# Fitting a nanobody to a helical face of Cas2

A helical surface that mixes hydrophobic side chains with glutamates and glutamines sets a binder two tasks: to cover the nonpolar groups, and to leave the polar ones with water or a hydrogen-bonding partner. The target here was such a surface on the CRISPR-associated protein Cas2 from unclassified Gammaproteobacteria. All structures and binding changes were computed, not measured in the laboratory.

Cas2 sequence: MKYAVVINLDYSSHPQALLGRLWQDIKHGMEEAGFARDGRCFTIQLPREQACALARSVMEQLAAQSEYHAHHIHSYLKDFYGYDVSATTNLLVAPLDGIVVRQERED

Starting nanobody: QVQLQESGGGLVQAGGSLRLSCKASGIIFSLTLFTWYRQAPGKERELVALISGGGLTYTVDSVKGRFTISRDNVQNTVYLEMNNLKPEDTAVYYCNAQDTVTLEHYWGQGTQVTVSS

Numbering runs sequentially along each chain. Target residues are labelled Cas2; all others belong to the nanobody, whose binding loops are CDR1, CDR2 and CDR3.

Initially, T35 and N96 hydrogen-bonded to Cas2 Q50. L33, L47, L50, L56 and Y58 lay against the helix carrying it, and K64 formed a salt bridge with Cas2 E60. Q98, L103 and H105 covered the adjoining loop, Cas2 Q45 to P47. Each variant was compared with its parent sequence, the best design up to that point.

## G55->R + Q98->F

Predicted binding was stronger, and this variant became the parent sequence. In CDR3, F98 lay against Cas2 L46 as glutamine had, plausibly giving that leucine a better nonpolar partner. Position 55 in CDR2 made no lasting contact before or after. Elsewhere, L47 gained Cas2 A53 and L56 gained Cas2 L54.

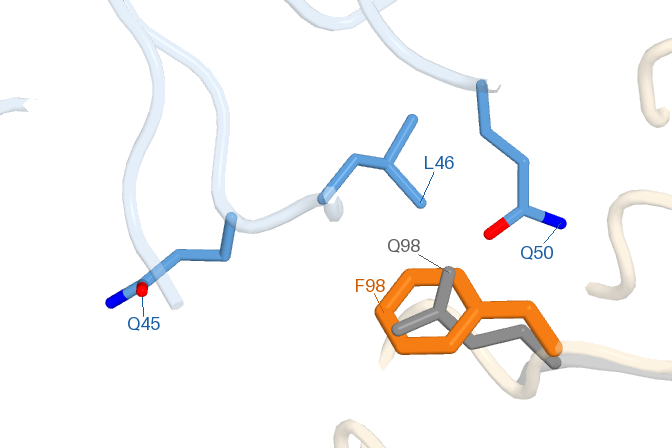
Q98->F, with the old side chain gray, the new one orange, and Cas2 Q45, L46 and Q50 blue. Here and below, any dashes link polar atoms that lie close in one sampled model; the text counts only contacts that most of the models share.

## L50->F + L56->H + L103->M

Computed binding fell sharply. In the parent sequence, CDR2 residue L50 touched Cas2 Q50, A53 and L54, while L56 occupied a patch formed by Cas2 A33, L54, S57, V58 and Q61. L103 met Cas2 Q45. The variant could not be placed reliably, so crowding by phenylalanine and burial of polar histidine were only possible explanations.

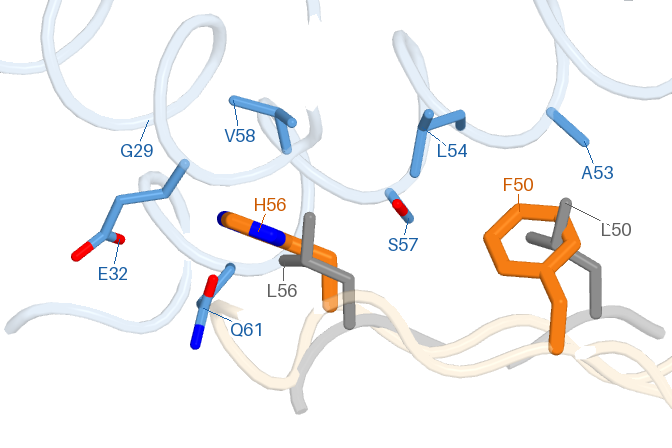
L50->F and L56->H beside Cas2 A53, L54, S57 and V58.

## L33->M + L50->F

This pair was predicted to destabilize the complex greatly. L33 in CDR1 had rested on Cas2 L46, and L50 on the helix, but no dependable arrangement emerged for their replacements. A second loss involving F50 suggested limited room for a ring, although that mutation was never tested alone.

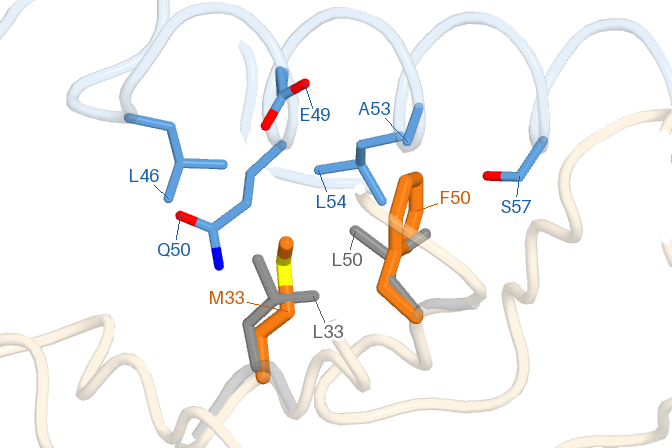
L33->M and L50->F laid onto the parent pose, near Cas2 L46, Q50, A53 and L54.

## R55->G + F98->Q + V101->R

Predicted binding was much weaker. The variant amounted to the starting sequence with arginine at CDR3 position 101, where valine had made no persistent contact. Removing phenylalanine from Cas2 L46 may have contributed, but the modelled complex was too uncertain to reveal what the new charge did.

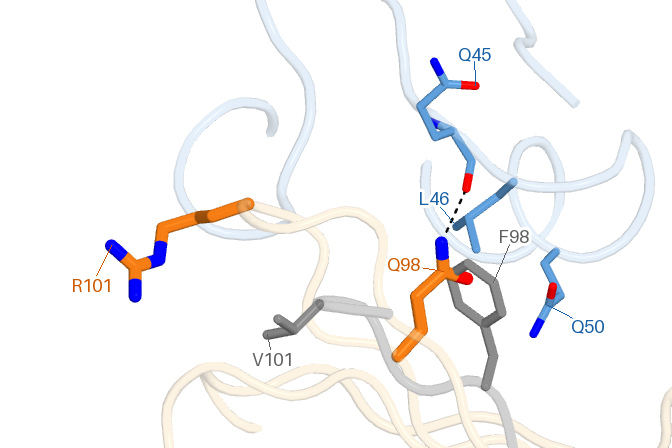
F98->Q and V101->R with Cas2 Q45, L46 and Q50.

## G54->A + R55->G

Computed binding was essentially unchanged, and the parent sequence was kept. Neither CDR2 position engaged the target steadily in either design. Framework residue Y37 gained Cas2 Q50, while L56 lost Cas2 A33 and L54. The apparent dispensability of R55 pointed toward F98 as the likelier source of the earlier gain.

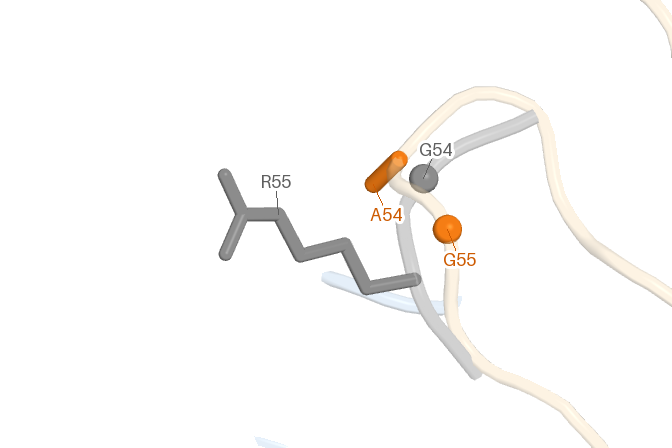
G54->A and R55->G, with no Cas2 residue near enough to draw.

## L56->M + L103->A

These mutations were expected to hurt binding. Methionine retained only Cas2 V58 and Q61 from the patch that leucine had covered, suggesting that a flexible, unbranched chain filled it less well. In CDR3, the smaller A103 still reached Cas2 Q45, now joined by F98, though the truncation could also have carried a cost.

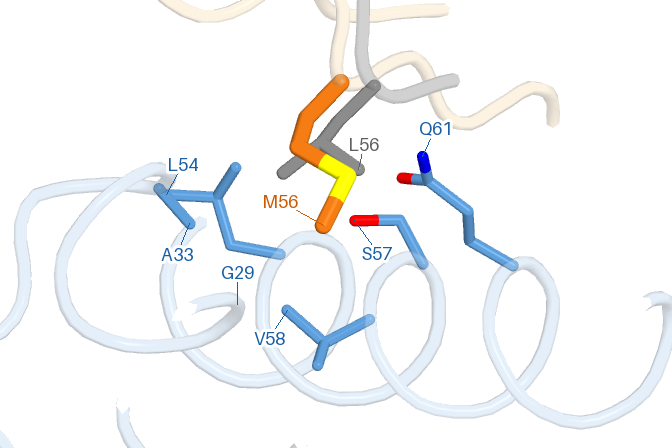
L56->M among Cas2 A33, L54, V58 and Q61.

## T35->S + L56->H

The two changes were predicted to impair binding severely. Yet S35 in CDR1 preserved the hydrogen bond to Cas2 Q50, and H56 kept Cas2 A33, S57 and V58 while hydrogen-bonding to Cas2 Q61. Position 56 did lose Cas2 L54, and L33 moved there from Cas2 L46. Stripping water from histidine may have been costly, but the contacts did not explain so large a loss.

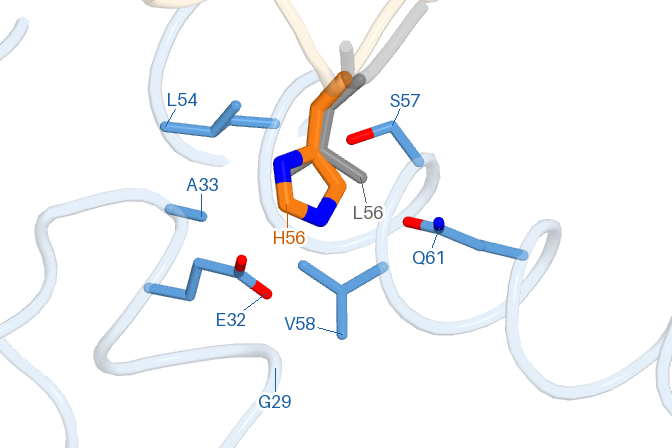
L56->H among Cas2 A33, S57, V58 and Q61.

## T35->L + Y58->M

Computed binding dropped steeply, and no trustworthy complex was obtained. Leucine lacks the hydroxyl that let T35 bond to Cas2 Q50. Methionine lacks the flat ring that Y58 in CDR2 had laid across Cas2 A53, R56, S57 and E60. Either difference could have mattered.

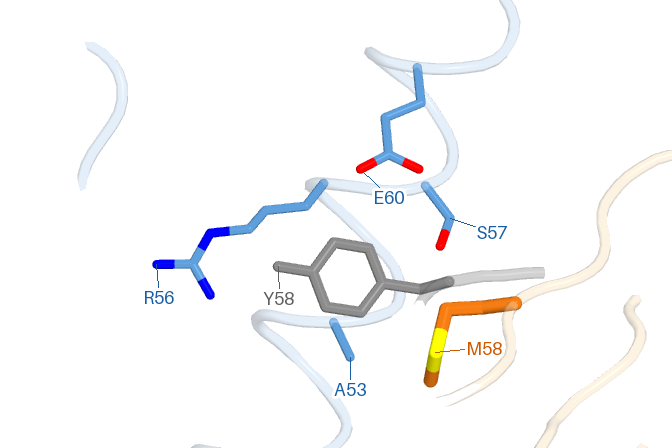
Y58->M beside Cas2 A53, R56, S57 and E60.

## S52->Y + L56->Y

The two CDR2 tyrosines were predicted to stabilize the complex and were carried forward. S52 had only grazed Cas2 L54, whereas Y52 reached Cas2 A33. Y56 covered Cas2 A33, S57, V58 and Q61, and added packing and a hydrogen bond with Cas2 E32. Tyrosine plausibly suited a nonpolar patch with an acidic rim. Y37 also gained Cas2 Q50, and R55 gained Cas2 Q61.

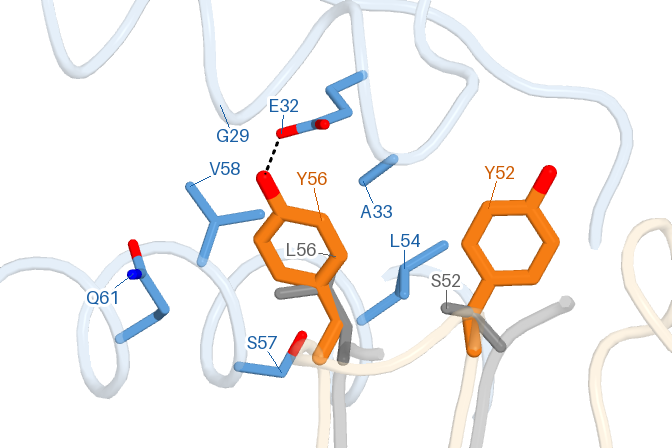
S52->Y and L56->Y near Cas2 E32, A33, V58 and Q61.

## Y56->I + T57->K

Predicted binding was weaker than for the new parent sequence. Isoleucine touched only Cas2 A33, giving up most of the tyrosine's footprint and its bond to Cas2 E32. K57 formed a backbone hydrogen bond to Cas2 S57, which threonine had merely brushed, and R55 formed one to Cas2 Q61. These apparently did not compensate.

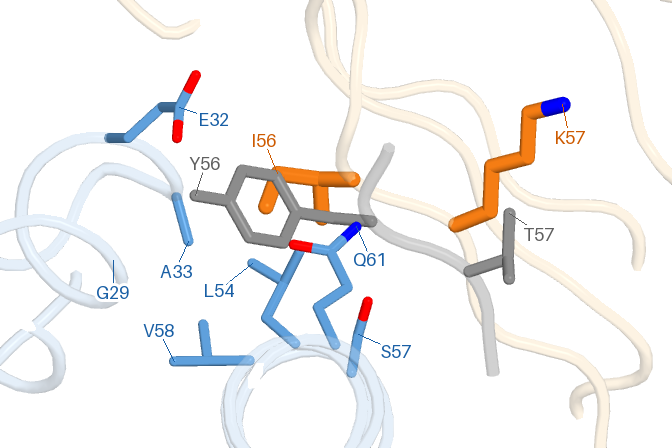
Y56->I and T57->K near Cas2 E32, A33 and S57.

## R55->W + Y56->S + Y58->I

This CDR2 combination was expected to hurt binding badly. W55 took over much of the patch vacated by Y56 and hydrogen-bonded to Cas2 S57, while S56 scarcely reached Cas2 Q61. I58 held none of the helix contacts of Y58, and both L47 and L50 lost Cas2 A53. One relocated ring seemed a poor substitute for two.

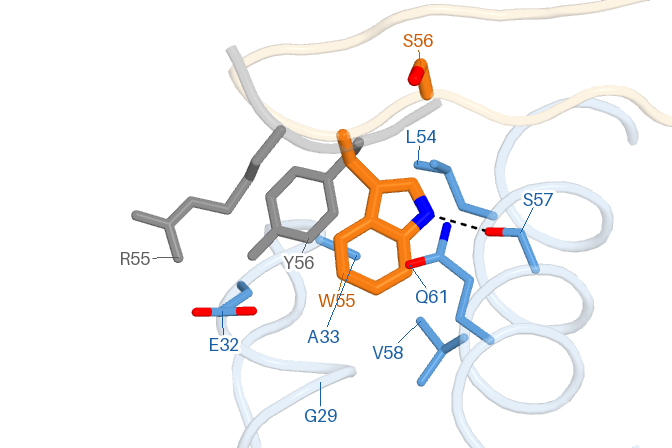
R55->W and Y56->S near Cas2 E32, A33, S57 and Q61, with the parent laid onto the new pose.

## Y56->W + F98->L

Computed binding went down markedly. Tryptophan spread farther than tyrosine, adding Cas2 G29 and L54, but lacked the hydrogen bond to Cas2 E32. Its bulk may have disturbed its neighbours, since L50 lost Cas2 L54 and Y52 moved there from Cas2 A33. L98 still met Cas2 L46, though without a ring. A wider footprint at one position did not ensure a better predicted interface.

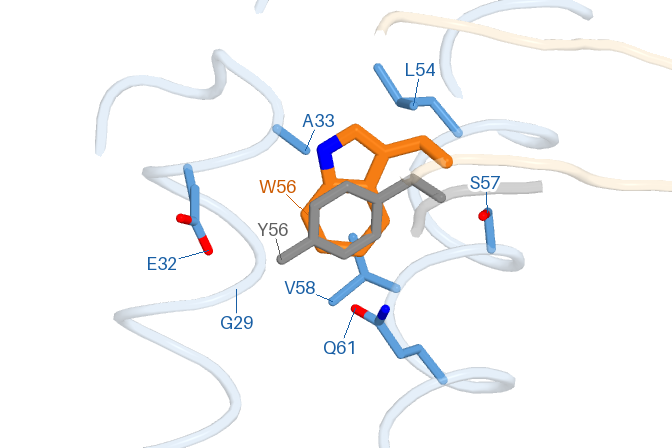
Y56->W among Cas2 G29, E32, A33 and L54.

## Y56->L + T57->Q

Predicted binding stayed about the same, so the parent sequence remained. Leucine covered Cas2 A33, S57 and V58 without bonding to Cas2 E32, and Q57 skimmed Cas2 S57 and E60 as threonine had. The Y56 hydrogen bond therefore seemed optional, and Y52 may have supplied much of the gain from the paired tyrosines.

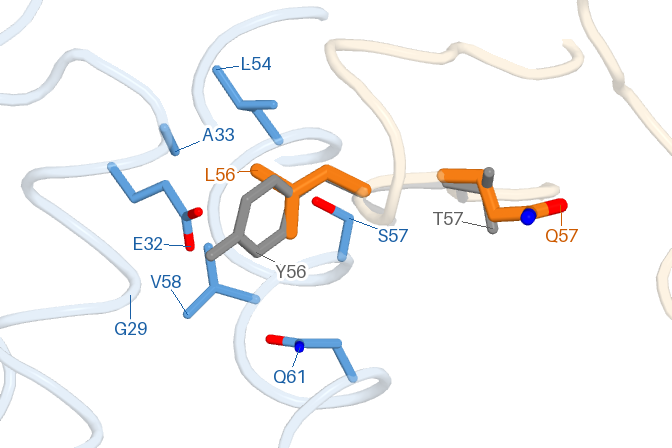
Y56->L and T57->Q near Cas2 E32, A33, S57 and V58.

## Y56->L + F98->Y + H105->Q

These mutations were predicted to destabilize the complex substantially. L56 lay on Cas2 A33, L54 and V58, and its tolerance in the preceding variant cast suspicion on CDR3. There, Y98 kept Cas2 L46 and added a hydrogen bond to the backbone of Cas2 Q45, while Q105 nearly lost Cas2 P47. Rings often stack well on proline, so removing histidine was one plausible cause.

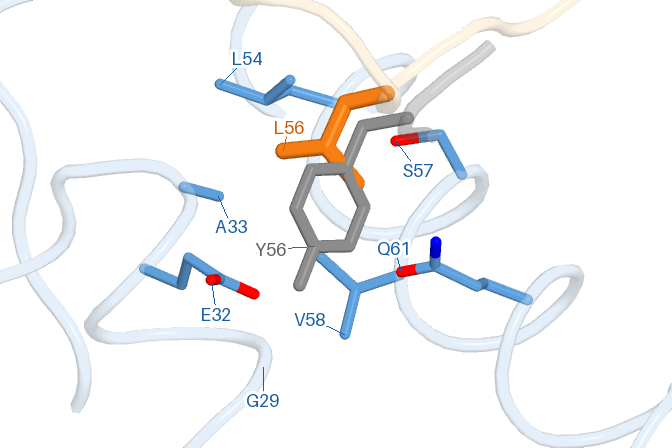
Y56->L among Cas2 A33, L54 and V58.

## R55->D + Y58->D

With two aspartates, predicted binding was far weaker. R55 had touched Cas2 Q61 and Y58 had spanned the helix, but the variant had no credible docked position. Besides removing a ring, the mutations probably brought negative charge near Cas2 E32 and E60, inviting repulsion.

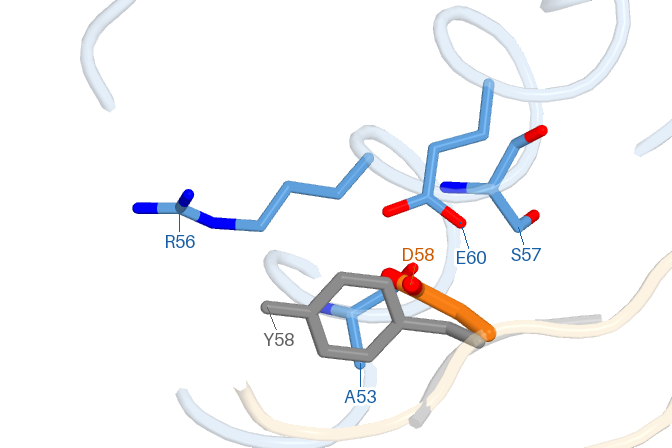
Y58->D laid onto the parent pose, beside Cas2 A53, R56, S57 and E60.

## T57->I + Y58->H + T100->S

Computed binding went up, and this variant became the parent sequence. H58 maintained packing against Cas2 A53, R56 and S57 and hydrogen-bonded to Cas2 E60, which tyrosine had only leaned on. Position 57 remained marginal, and position 100 in CDR3 still had no stable contact. Histidine's combination of ring and donor was the likeliest explanation, although no variant isolated it.

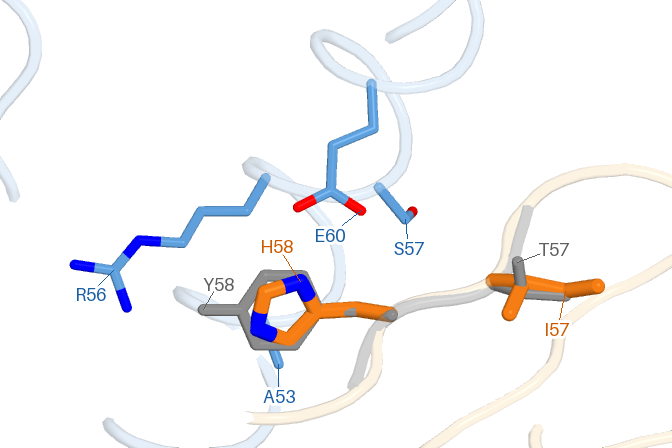
T57->I and Y58->H beside Cas2 A53, R56, S57 and E60.

## L33->M + T35->N + R55->Y

This set was predicted to impair binding greatly, and the nanobody shifted on its target. M33 left Cas2 L46 for Cas2 Q50 and L54. N35 lost the hydrogen bond to Cas2 Q50, although Y37 formed one. Y55 made no lasting contact, whereas R55 in this parent had touched Cas2 Q61 and formed a salt bridge with Cas2 E32. Any of these losses could have contributed.

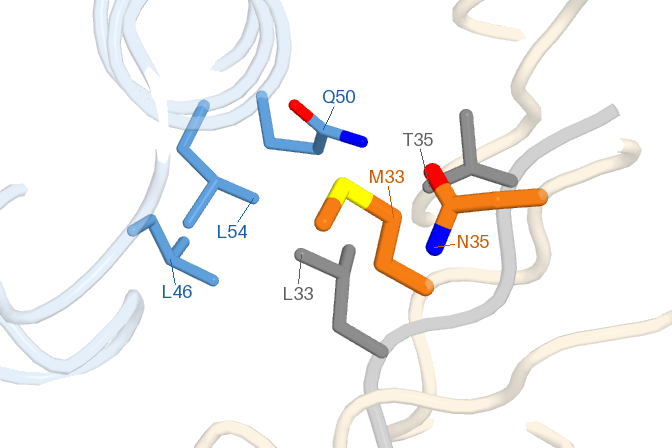
L33->M and T35->N near Cas2 L46, Q50 and L54.

## L33->K + L50->Q

Computed binding fell heavily, and the geometry of the complex became uncertain. Between them, the leucines had covered Cas2 L46, Q50, A53 and L54. Charged lysine and polar glutamine would probably shed water for little return against this largely nonpolar surface.

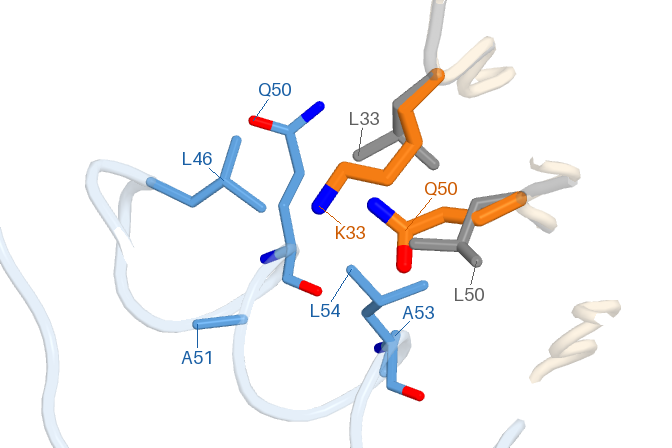
L33->K and L50->Q laid onto the parent pose, near Cas2 L46, Q50, A53 and L54.

## The resulting design

The best design carried S52->Y + G55->R + L56->Y + T57->I + Y58->H + Q98->F + T100->S. Its interface was modelled with confidence, and its predicted binding was far stronger than that of the starting nanobody.

Final nanobody: QVQLQESGGGLVQAGGSLRLSCKASGIIFSLTLFTWYRQAPGKERELVALIYGGRYIHTVDSVKGRFTISRDNVQNTVYLEMNNLKPEDTAVYYCNAFDSVTLEHYWGQGTQVTVSS

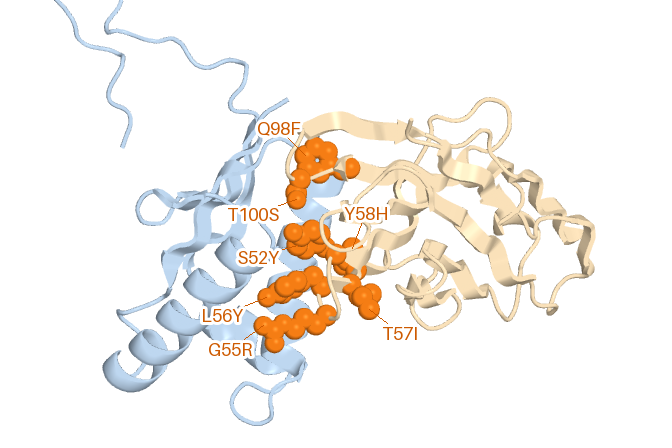
The final complex, with Cas2 pale blue, the nanobody pale orange, and side chains that differ from the start as orange spheres.

## What this site asks of a binder

Because mutations always came in groups, preferences at single positions remained inferences. The predictions favored a nonpolar centre, with L33 and F98 on Cas2 L46 and with L47 and L50 on the helix. Cas2 Q50 kept hydrogen-bonding partners in T35 and N96, while L103 and H105 covered Cas2 Q45 and P47.

In CDR2, they favored Y52 against Cas2 A33, tyrosine or leucine at 56 over Cas2 A33 and V58, and a ring at 58, preferably histidine bonding to Cas2 E60. Positions 54, 57 and 100 appeared more permissive.

Computed binding was lower in variants with polar residues or methionine at 33, phenylalanine or glutamine at 50, replacements for T35, F98 or H105, other residues at 56, or no ring at 58. Acidic side chains near the Cas2 glutamates also looked unfavorable. Overall, the predictions favored adding hydrogen bonds at the rim only while the central packing stayed intact.